# Design review: a minibinder for a tryptophan- and arginine-rich face

The residue to notice first on this target is a tryptophan in an exposed loop, with two more close behind it in a helix. Arginines surround them, so the site asks a binder for both greasy surface and negative charge. The target is a DUF3592 domain-containing protein from *Chloracidobacterium thermophilum*, and the binder is a 75-residue minibinder. Structures and binding effects alike are computed estimates, and only experiments could confirm them.

Target sequence: MAEVRSQGTLSRWRSWWQRLLGREDPEAARRRWLRQSGRIIEGEVLDIRPAGQGTLVRYRYEVASVEYESFDVVDTAGREYRYWPGQRVSIRYDRRRPSNSILD

Starting binder sequence: MKIKAAKKLLSKLGVKDVEDYGEFPPIPMEDENGNEGILLIYVDKDGKRKYIELFDEELEEYADDIDEVFEEYLQ

In silico complex, binder last:
């Protein structure tokens, strides 16, 4: 039976992050930088789906007449509200690479 | 340079026209049922940031490829 190996596989990748010496989790660092330095713009939710304890939200926005699409995984545990397609949302994006973004 | 493994894996998964292969390292995650998975992140030629999910047997099938992607990111 191969039940044990699937769990061990993911564990080795989670422990792999611990080898990023002196570094925060790169995804956490990306989100922090965007929260601190990202430009704010209004966008629109395209779709949503469950993702563990949270929600994976795809959205679109326009920067200088160019359309971008991205996604964010947001923790909705303990929050009372939901996302829905067509919803207007605030987005923080990276000026130098506008596809790099999060929900505000 | 750090995109060779990601390009190979994405190609095996049928993804074409990728502009940016390895700028965003894979994200371990779980679905709502607690099944373990990985998000592979890429940017397509239209500048859209997208993902592919690998869960369960796909994690096992591509385990070595995923390892290579992580190893490349660290270098």
């Amino acid at each position: 039976m191969a039940e044990v190996r699937s769990q061990g596989t993911l564990s080795r990748w989670r422990s792999w992050w611990q080898r990023l010496l002196g570094r925060e989790d790169p995804e956490a660092a990306r989100r922090r930088w965007l929260r601190q330095s990202g430009r704010i713009i209004e966008g629109e939710v395209l779709d949503i789906r469950p993702a563990g304890q949270g929600t994976l939200v795809r959205y679109r926005y326009e920067v200088a007449s160019v359309e971008y699409e991205s996604f964010d995984v947001v923790d909705t545990a303990g929050r009372e509200y939901r996302y829905w397609p067509g919803q207007r949302v605030s987005i923080r994006y990276d000026r130098r690479r506008p596809s790099n973004s999060i929900l505000d | 340079m750090k995109i060779k493994a990601a390009k190979k894996l994405l190609s095996k998964l049928g993804v074409k026209d990728v502009e940016d292969y390895g700028e965003f390292p894979p994200i371990p995650m779980e679905d709502e049922n607690g099944n373990e998975g990985i998000l592979l992140i890429y940017v397509d030629k239209d500048g859209k940031r997208k993902y592919i999910e690998l869960f369960d047997e796909e994690l096992e099938e591509y385990a070595d490829d995923i390892d290579e992607v992580f190893e490349e990111y660290l270098q």

The loop tryptophan is Trp13 and the helical pair is Trp16 and Trp17. In the starting model, the binder's second helix lies against Trp13 and Trp16, with Leu59, Ile66 and Phe70 supplying hydrophobic contact and Asp64 and Asp67 pairing with target Arg12. Its third strand runs beside target residues Glu69 to Phe71, and an acidic loop reaches target Arg97. Every mutation below is in the binder, and each mutant is compared with the baseline, the best design so far.

## 1. L39K/K50R/D64A

After L39K/K50R/D64A, the binder is predicted to show a loss in affinity relative to the baseline. Leu39, on strand 2, lightly touches target Leu56, Phe71 and Val73. Lys50, on strand 3, grazes Phe71, while Asp64, on helix 2, forms a salt bridge with target Arg12. The mutant's modelled placement is too uncertain to read new contacts. A charged lysine probably suits that greasy patch poorly, and alanine cannot replace the Asp64 charge pair, but the three effects are not separated. The baseline stays as it was.

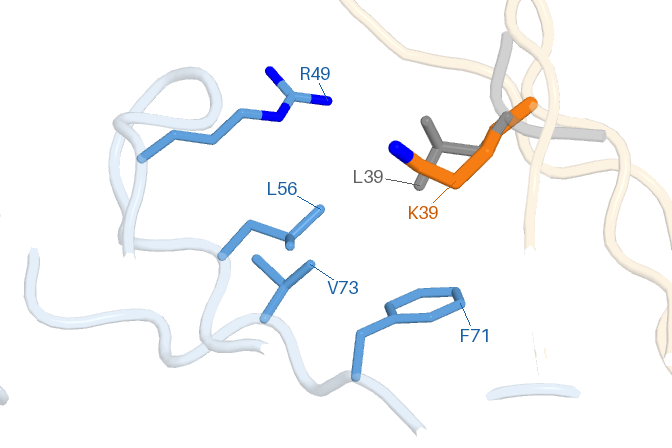
Close-up of L39K with target Arg49, Leu56, Phe71 and Val73; the old side chain is gray, the new one orange and the target's residues blue. Only one of the repeated predictions is pictured each time, with dashes for its possible hydrogen bonds; the text goes by what most predictions agree on, which may be fewer bonds.

## 2. M29I/I41V/V69T

Once M29I/I41V/V69T is in the sequence, predicted affinity is higher. Met29, on strand 1, packs against target Ala51, a contact that Ile29 does not hold steadily. On strand 2, Val41 keeps Ile41's packing on target Phe71. Position 69, on helix 2, has no steady contact before or after. Elsewhere, Pro25 gains contact with target Glu27 and Ile27 with Phe71, while Asp67 moves its hydrogen bond from Trp13 to Trp16 and Ala63 leaves Trp13. The gain may come from this resettling rather than from the new side chains directly, and no single mutation can be credited. All three are carried forward.

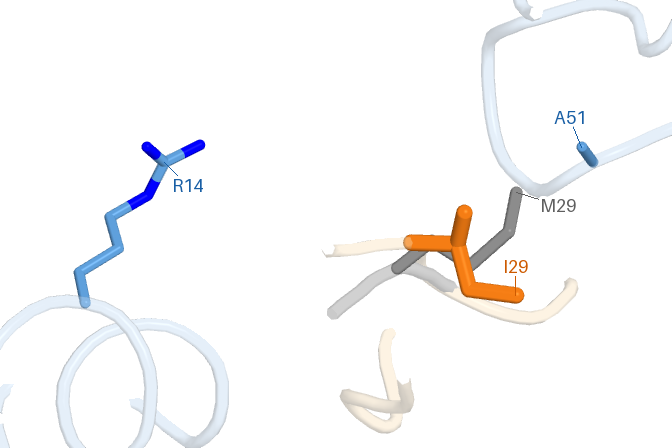
Close-up of M29I with target Arg14 and Ala51.

## 3. E23N

Affinity annotation (E23N): no departure from the baseline is predicted. Glu23 sits in the loop before strand 1 and forms a salt bridge with target Arg97. Asn23 is polar but uncharged, so the salt bridge goes and only a light touch on Arg97 remains. That this costs nothing in the prediction suggests the charge pair contributes little on balance, perhaps because both partners give up water to form it. Glu23 stays in the baseline.

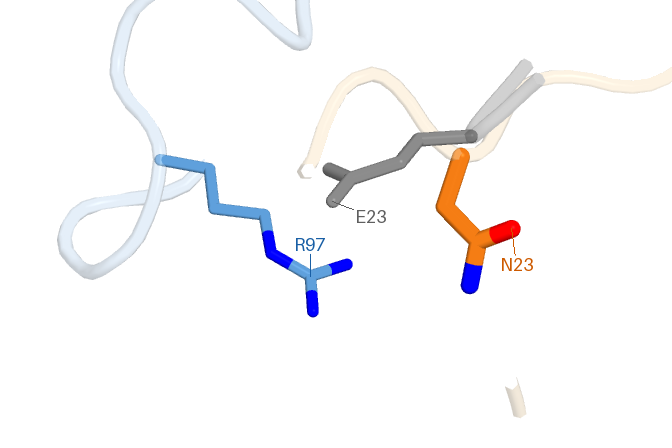
Close-up of E23N with target Arg97.

## 4. E32D/G47A

Note on E32D/G47A: predicted binding goes down, and by a large margin. Glu32, in the loop after strand 1, only brushes target Gly52. Gly47, at the start of strand 3, lies lightly against target Glu69 and Ser99. The model gives no dependable pose for the mutant, so its contacts cannot explain the drop. One possibility is that Gly47 sits where even a methyl group is unwelcome, though E32D is present too. Neither mutation is kept.

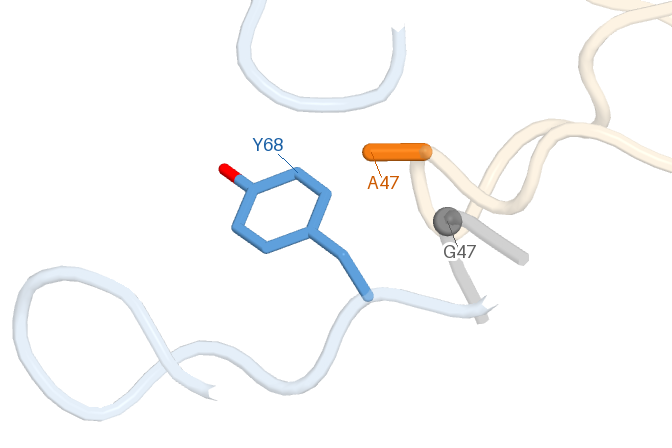
Close-up of G47A with target Tyr68.

## 5. F70A

The outcome of F70A is no real change in predicted binding to the target. Phe70, on helix 2, covers target Trp16, Trp17 and Leu20. Ala70 is far smaller and keeps only Trp16. Nearby, Leu59 loses its packing on Trp13, Asp67 its hydrogen bond to Trp16, and Leu74 its contact with Pro26. So much lost contact at no predicted cost suggests that the bulky phenylalanine is not an especially good fit here. The baseline keeps Phe70.

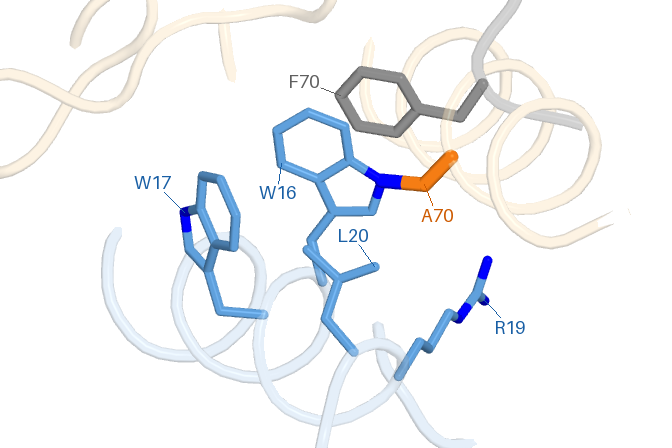
Close-up of F70A with target Trp16, Trp17, Arg19 and Leu20.

## 6. P28L/R49L/E53R

P28L/R49L/E53R is expected to weaken binding severely. Pro28, on strand 1, packs on target Trp17. Arg49, on strand 3, hydrogen-bonds to target Ser70 and to the backbone of Phe71, and pairs backbone to backbone with Glu69, despite lying near the like-charged Arg30. Glu53, further along that strand, forms a salt bridge with the target's own Arg49. No reliable pose emerges for the mutant. Leucine cannot make the arginine's polar contacts, and Arg53 would put positive charge where a negative one was paired, so either could contribute. The baseline is unchanged.

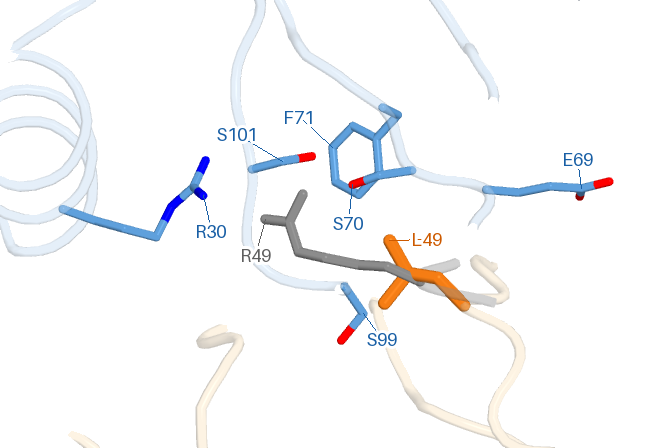
Close-up of R49L with target Arg30, Glu69, Ser70, Phe71, Ser99 and Ser101.

## 7. P25H/I66R

After P25H/I66R, the binder is predicted to show a loss in affinity relative to the baseline. Pro25, in the loop before strand 1, packs on target Pro26 and Glu27; His25 keeps only Pro26. Ile66, on helix 2, has no steady contact, and neither does Arg66. Asp67 also loses its hydrogen bond to Trp16, and Leu74 its contact with Pro26. Adding a positive charge to a helix that faces several target arginines is a plausible cost, although P25H may share the blame. Both mutations are dropped.

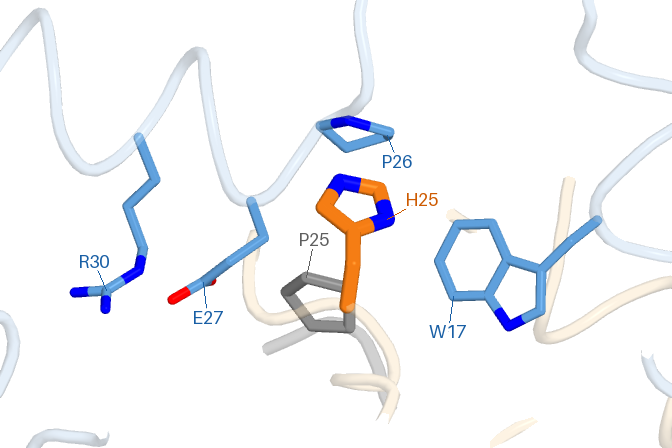
Close-up of P25H with target Trp17, Pro26, Glu27 and Arg30.

## 8. Y51N

Once Y51N is in the sequence, predicted affinity is far lower. Tyr51, on strand 3, combines a hydrogen bond to target Arg49 with packing on Leu56 and Phe71. The mutant has no trustworthy pose, so its replacement contacts are unknown. Asparagine is polar but small and not aromatic, so it probably cannot cover the two hydrophobic residues as tyrosine does. This is a lone mutation, so the predicted drop belongs to position 51. Tyr51 remains.

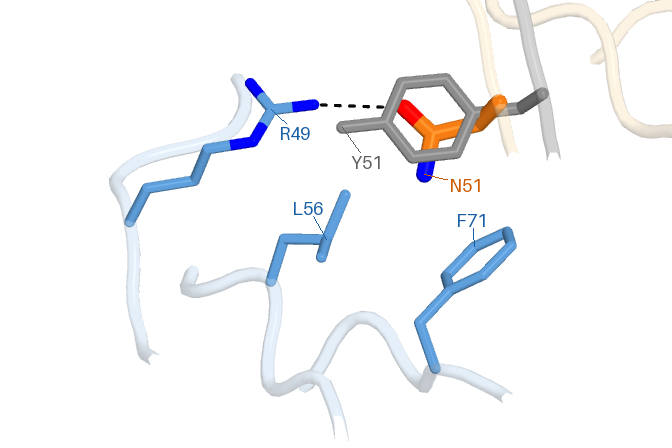
Close-up of Y51N with target Arg49, Leu56 and Phe71.

## 9. E30I/I66F

Affinity annotation (E30I/I66F): no departure from the baseline is predicted. Glu30, on strand 1, pairs backbone to backbone with target Gly52, and Ile30 does the same, as might be expected of a contact that does not use the side chain. On helix 2, Phe66 packs on Trp16, where Ile66 had no steady partner, and Glu71 gains a salt bridge with target Arg19. These additions bring no predicted benefit, and the contacts do not show why. The baseline stands.

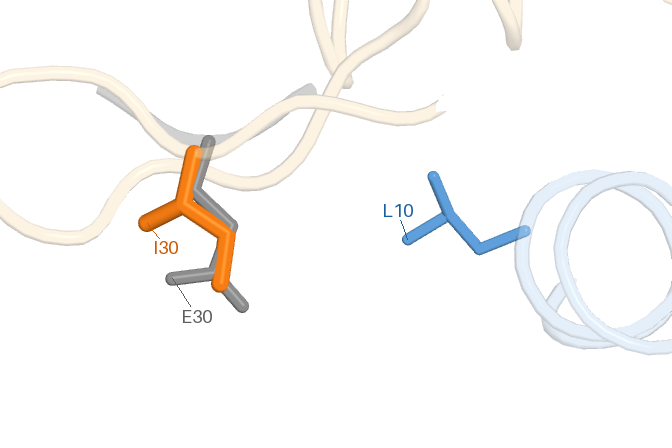
Close-up of E30I with target Leu10.

## 10. E32A/L59F

Note on E32A/L59F: predicted binding stays put. Glu32 only grazes target Gly52, and Ala32 has no steady contact at all. Leu59, on helix 2, packs on Trp13, and so does Phe59. Pro28 picks up contact with Trp13, and Glu71 forms a salt bridge with Arg19. Leucine and phenylalanine are both hydrophobic, which may be why either can sit against the tryptophan. Neither mutation is carried forward.

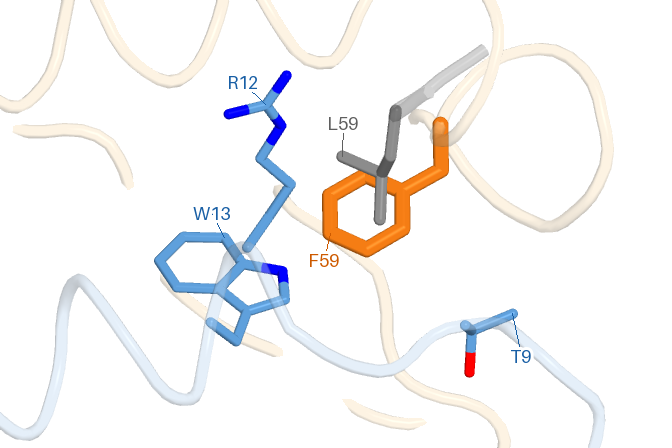
Close-up of L59F with target Thr9, Arg12 and Trp13.

## 11. E36P/L39I/E60S

The outcome of E36P/L39I/E60S is a loss of predicted binding to the target. On strand 2, Pro36 packs on target Leu10 and Trp13 just as Glu36 does, and Ile39 keeps Leu39's contact with Phe71. On helix 2, Ser60 hydrogen-bonds to target Thr9, where Glu60 merely touched Arg12. Glu30 and Gly37 gain contacts with Trp13, and Ile38 with Trp16, but Ile27 leaves Phe71 and Leu59 leaves Trp13. The contacts do not clearly account for the loss; proline's rigidity within a strand is one possible cause. The baseline is kept.

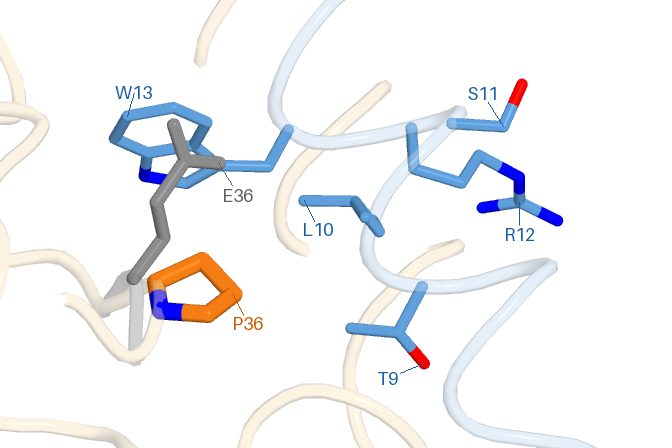
Close-up of E36P with target Thr9, Leu10, Ser11, Arg12 and Trp13.

## 12. F70L

F70L is expected to improve binding. Phe70 packs on target Trp16, Trp17 and Leu20; Leu70 packs on Trp16 and Arg19 instead. Around it, Pro28 now meets Trp16, and Asp67 exchanges its hydrogen bond to Trp16 for a salt bridge with Arg19. Leucine offers more greasy surface than alanine and takes less room than phenylalanine, which may suit this spot better than either. As the only mutation, F70L earns the predicted gain itself, and it joins the baseline.

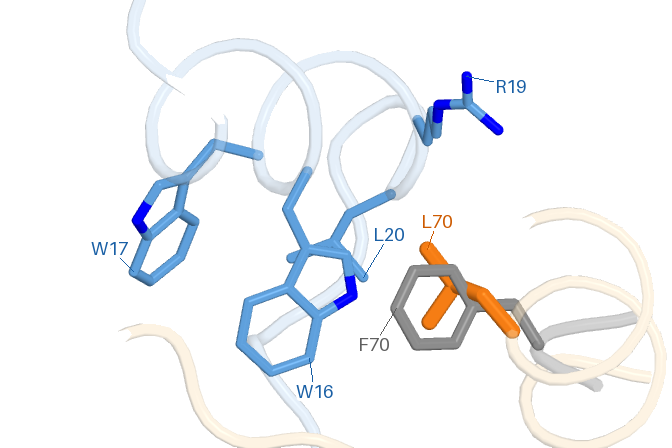
Close-up of F70L with target Trp16, Trp17, Arg19 and Leu20.

## 13. E23A/E32D/E36P

After E23A/E32D/E36P, the binder is predicted to show a loss in affinity relative to the baseline. Ala23 gives up the salt bridge with target Arg97, Asp32 just touches Gly52, and Pro36 packs on Trp13, which Glu36 only grazed. Ile66 and Asp67 gain contacts with Trp16, while Pro28 loses Trp16 and Leu70 loses Arg19. Proline at position 36 may again be straining the strand, but the other two mutations cannot be ruled out. None is kept.

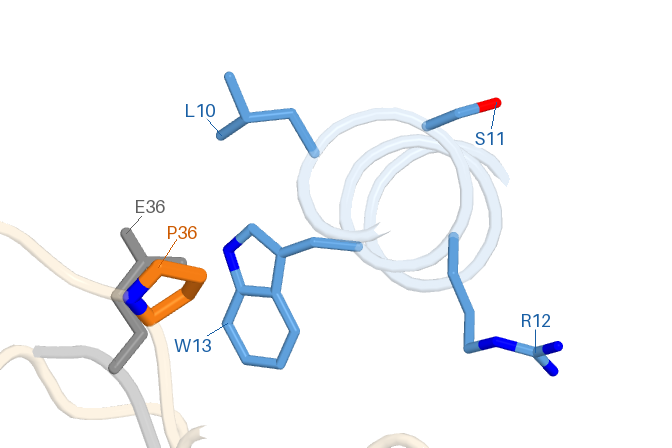
Close-up of E36P with target Leu10, Ser11, Arg12 and Trp13.

## 14. F24L/I29F

Once F24L/I29F is in the sequence, predicted affinity is unchanged. Phe24, in the loop before strand 1, packs on target Arg30 and Asn100, and Leu24 holds neither steadily. Ile29, on strand 1, only skims Val73, whereas Phe29 packs on Ala51 and Leu56. Tyr21 also gains Arg97 and Glu32 a salt bridge with target Arg49, while Leu70 loses Arg19. The larger aromatic at 29 may offset what the loop gives up. The baseline keeps Phe24 and Ile29.

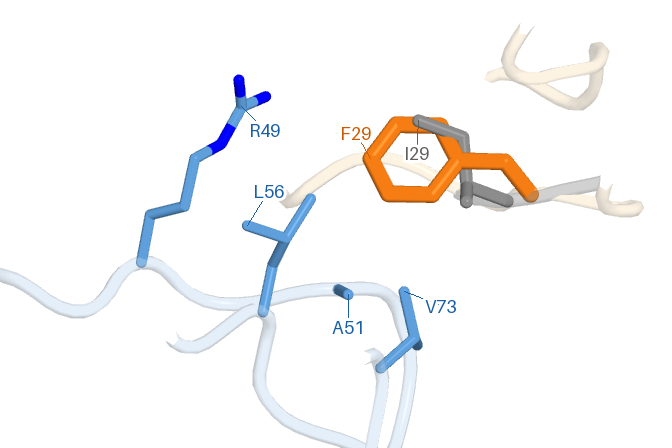
Close-up of I29F with target Arg49, Ala51, Leu56 and Val73.

## 15. G47P

Affinity annotation (G47P): a steep decline from the baseline is predicted. Gly47 lies lightly against target Tyr68, Glu69 and Ser99 at the start of strand 3. With proline there, the model finds no dependable pose. Glycine is the smallest and most flexible residue, and proline is bulkier and rigid, so this tight position probably cannot accommodate it. Here the mutation stands alone, and Gly47 is retained.

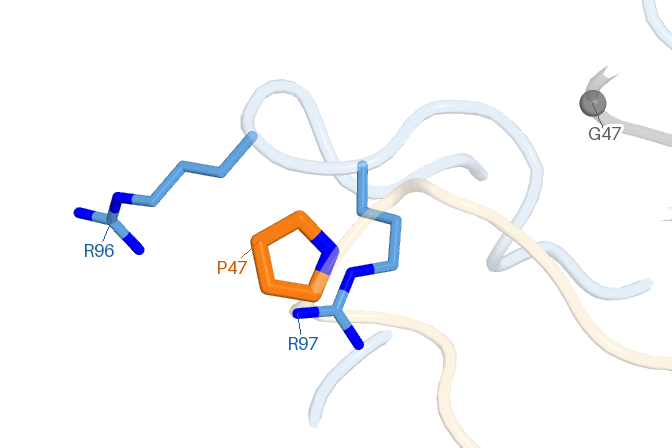
Close-up of G47P, laid onto the earlier design's pose, with target Arg96 and Arg97.

## 16. E19K/D31Y

Note on E19K/D31Y: predicted binding goes up. Position 19, in a loop, has no steady contact before or after. Asp31, on strand 1, barely reaches target Gly52; Tyr31 packs on it, and its backbone hydrogen-bonds to Gln53. Glu30's backbone pairing moves from Gly52 to Gln53, Ile29 packs on Ala51, and Glu36 hydrogen-bonds to Trp13. In exchange, Leu39 leaves Phe71 and Tyr73 leaves Pro26. Tyrosine's larger surface is a likely contributor, though E19K is not tested apart. Both mutations enter the baseline.

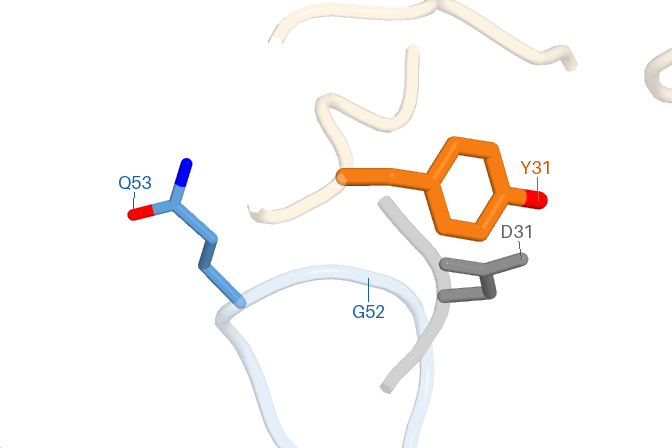
Close-up of D31Y with target Gly52 and Gln53, the old binder laid onto the new pose.

## The best design

The overall best is this last mutant, carrying E19K, M29I, D31Y, I41V, V69T and F70L. It is predicted to bind far better than the starting design, with a confidently modelled interface.

Final binder sequence: MKIKAAKKLLSKLGVKDVKDYGEFPPIPIEYENGNEGILLVYVDKDGKRKYIELFDEELEEYADDIDETLEEYLQ

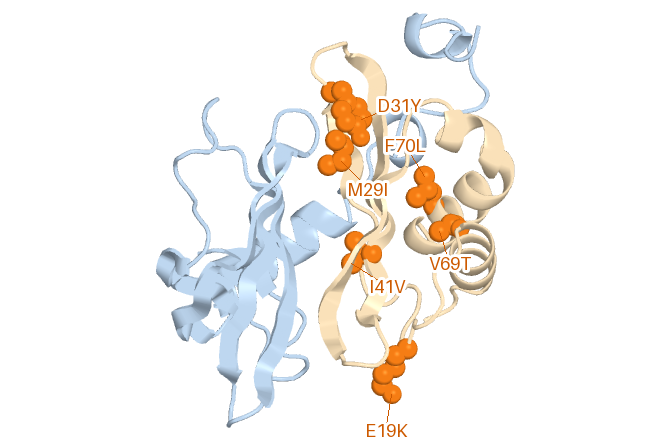
The whole final complex, target pale blue and binder pale orange, with the side chains that differ from the start as orange spheres.

## What this target wants from a binder

The predictions favor strand 3 as the anchor. Position 51 wants tyrosine, which joins aromatic surface to a polar group. Position 47 wants glycine: proline alone is predicted to be very damaging, and alanine appears in a similarly poor pair. Arg49 and Glu53 look worth keeping for their polar and charged contacts, though they were only changed together.

Against the tryptophans, helix 2 wants hydrophobic side chains of the right size. Leucine is favored at 70 over phenylalanine or alanine, and position 59 appears to accept leucine or phenylalanine. Acidic residues at 64, 67 and 71 face target arginines in the final model, so adding positive charge along this helix looks unwise; I66R sits in a weakened pair.

On strand 1, tyrosine at 31 and isoleucine at 29 belong to improved combinations, without proof that either is responsible. Glu23's salt bridge looks dispensable, since asparagine is predicted to do as well. Avoid proline at 36 and lysine at 39 as a precaution: each appears only in weakened combinations, so the warning is provisional.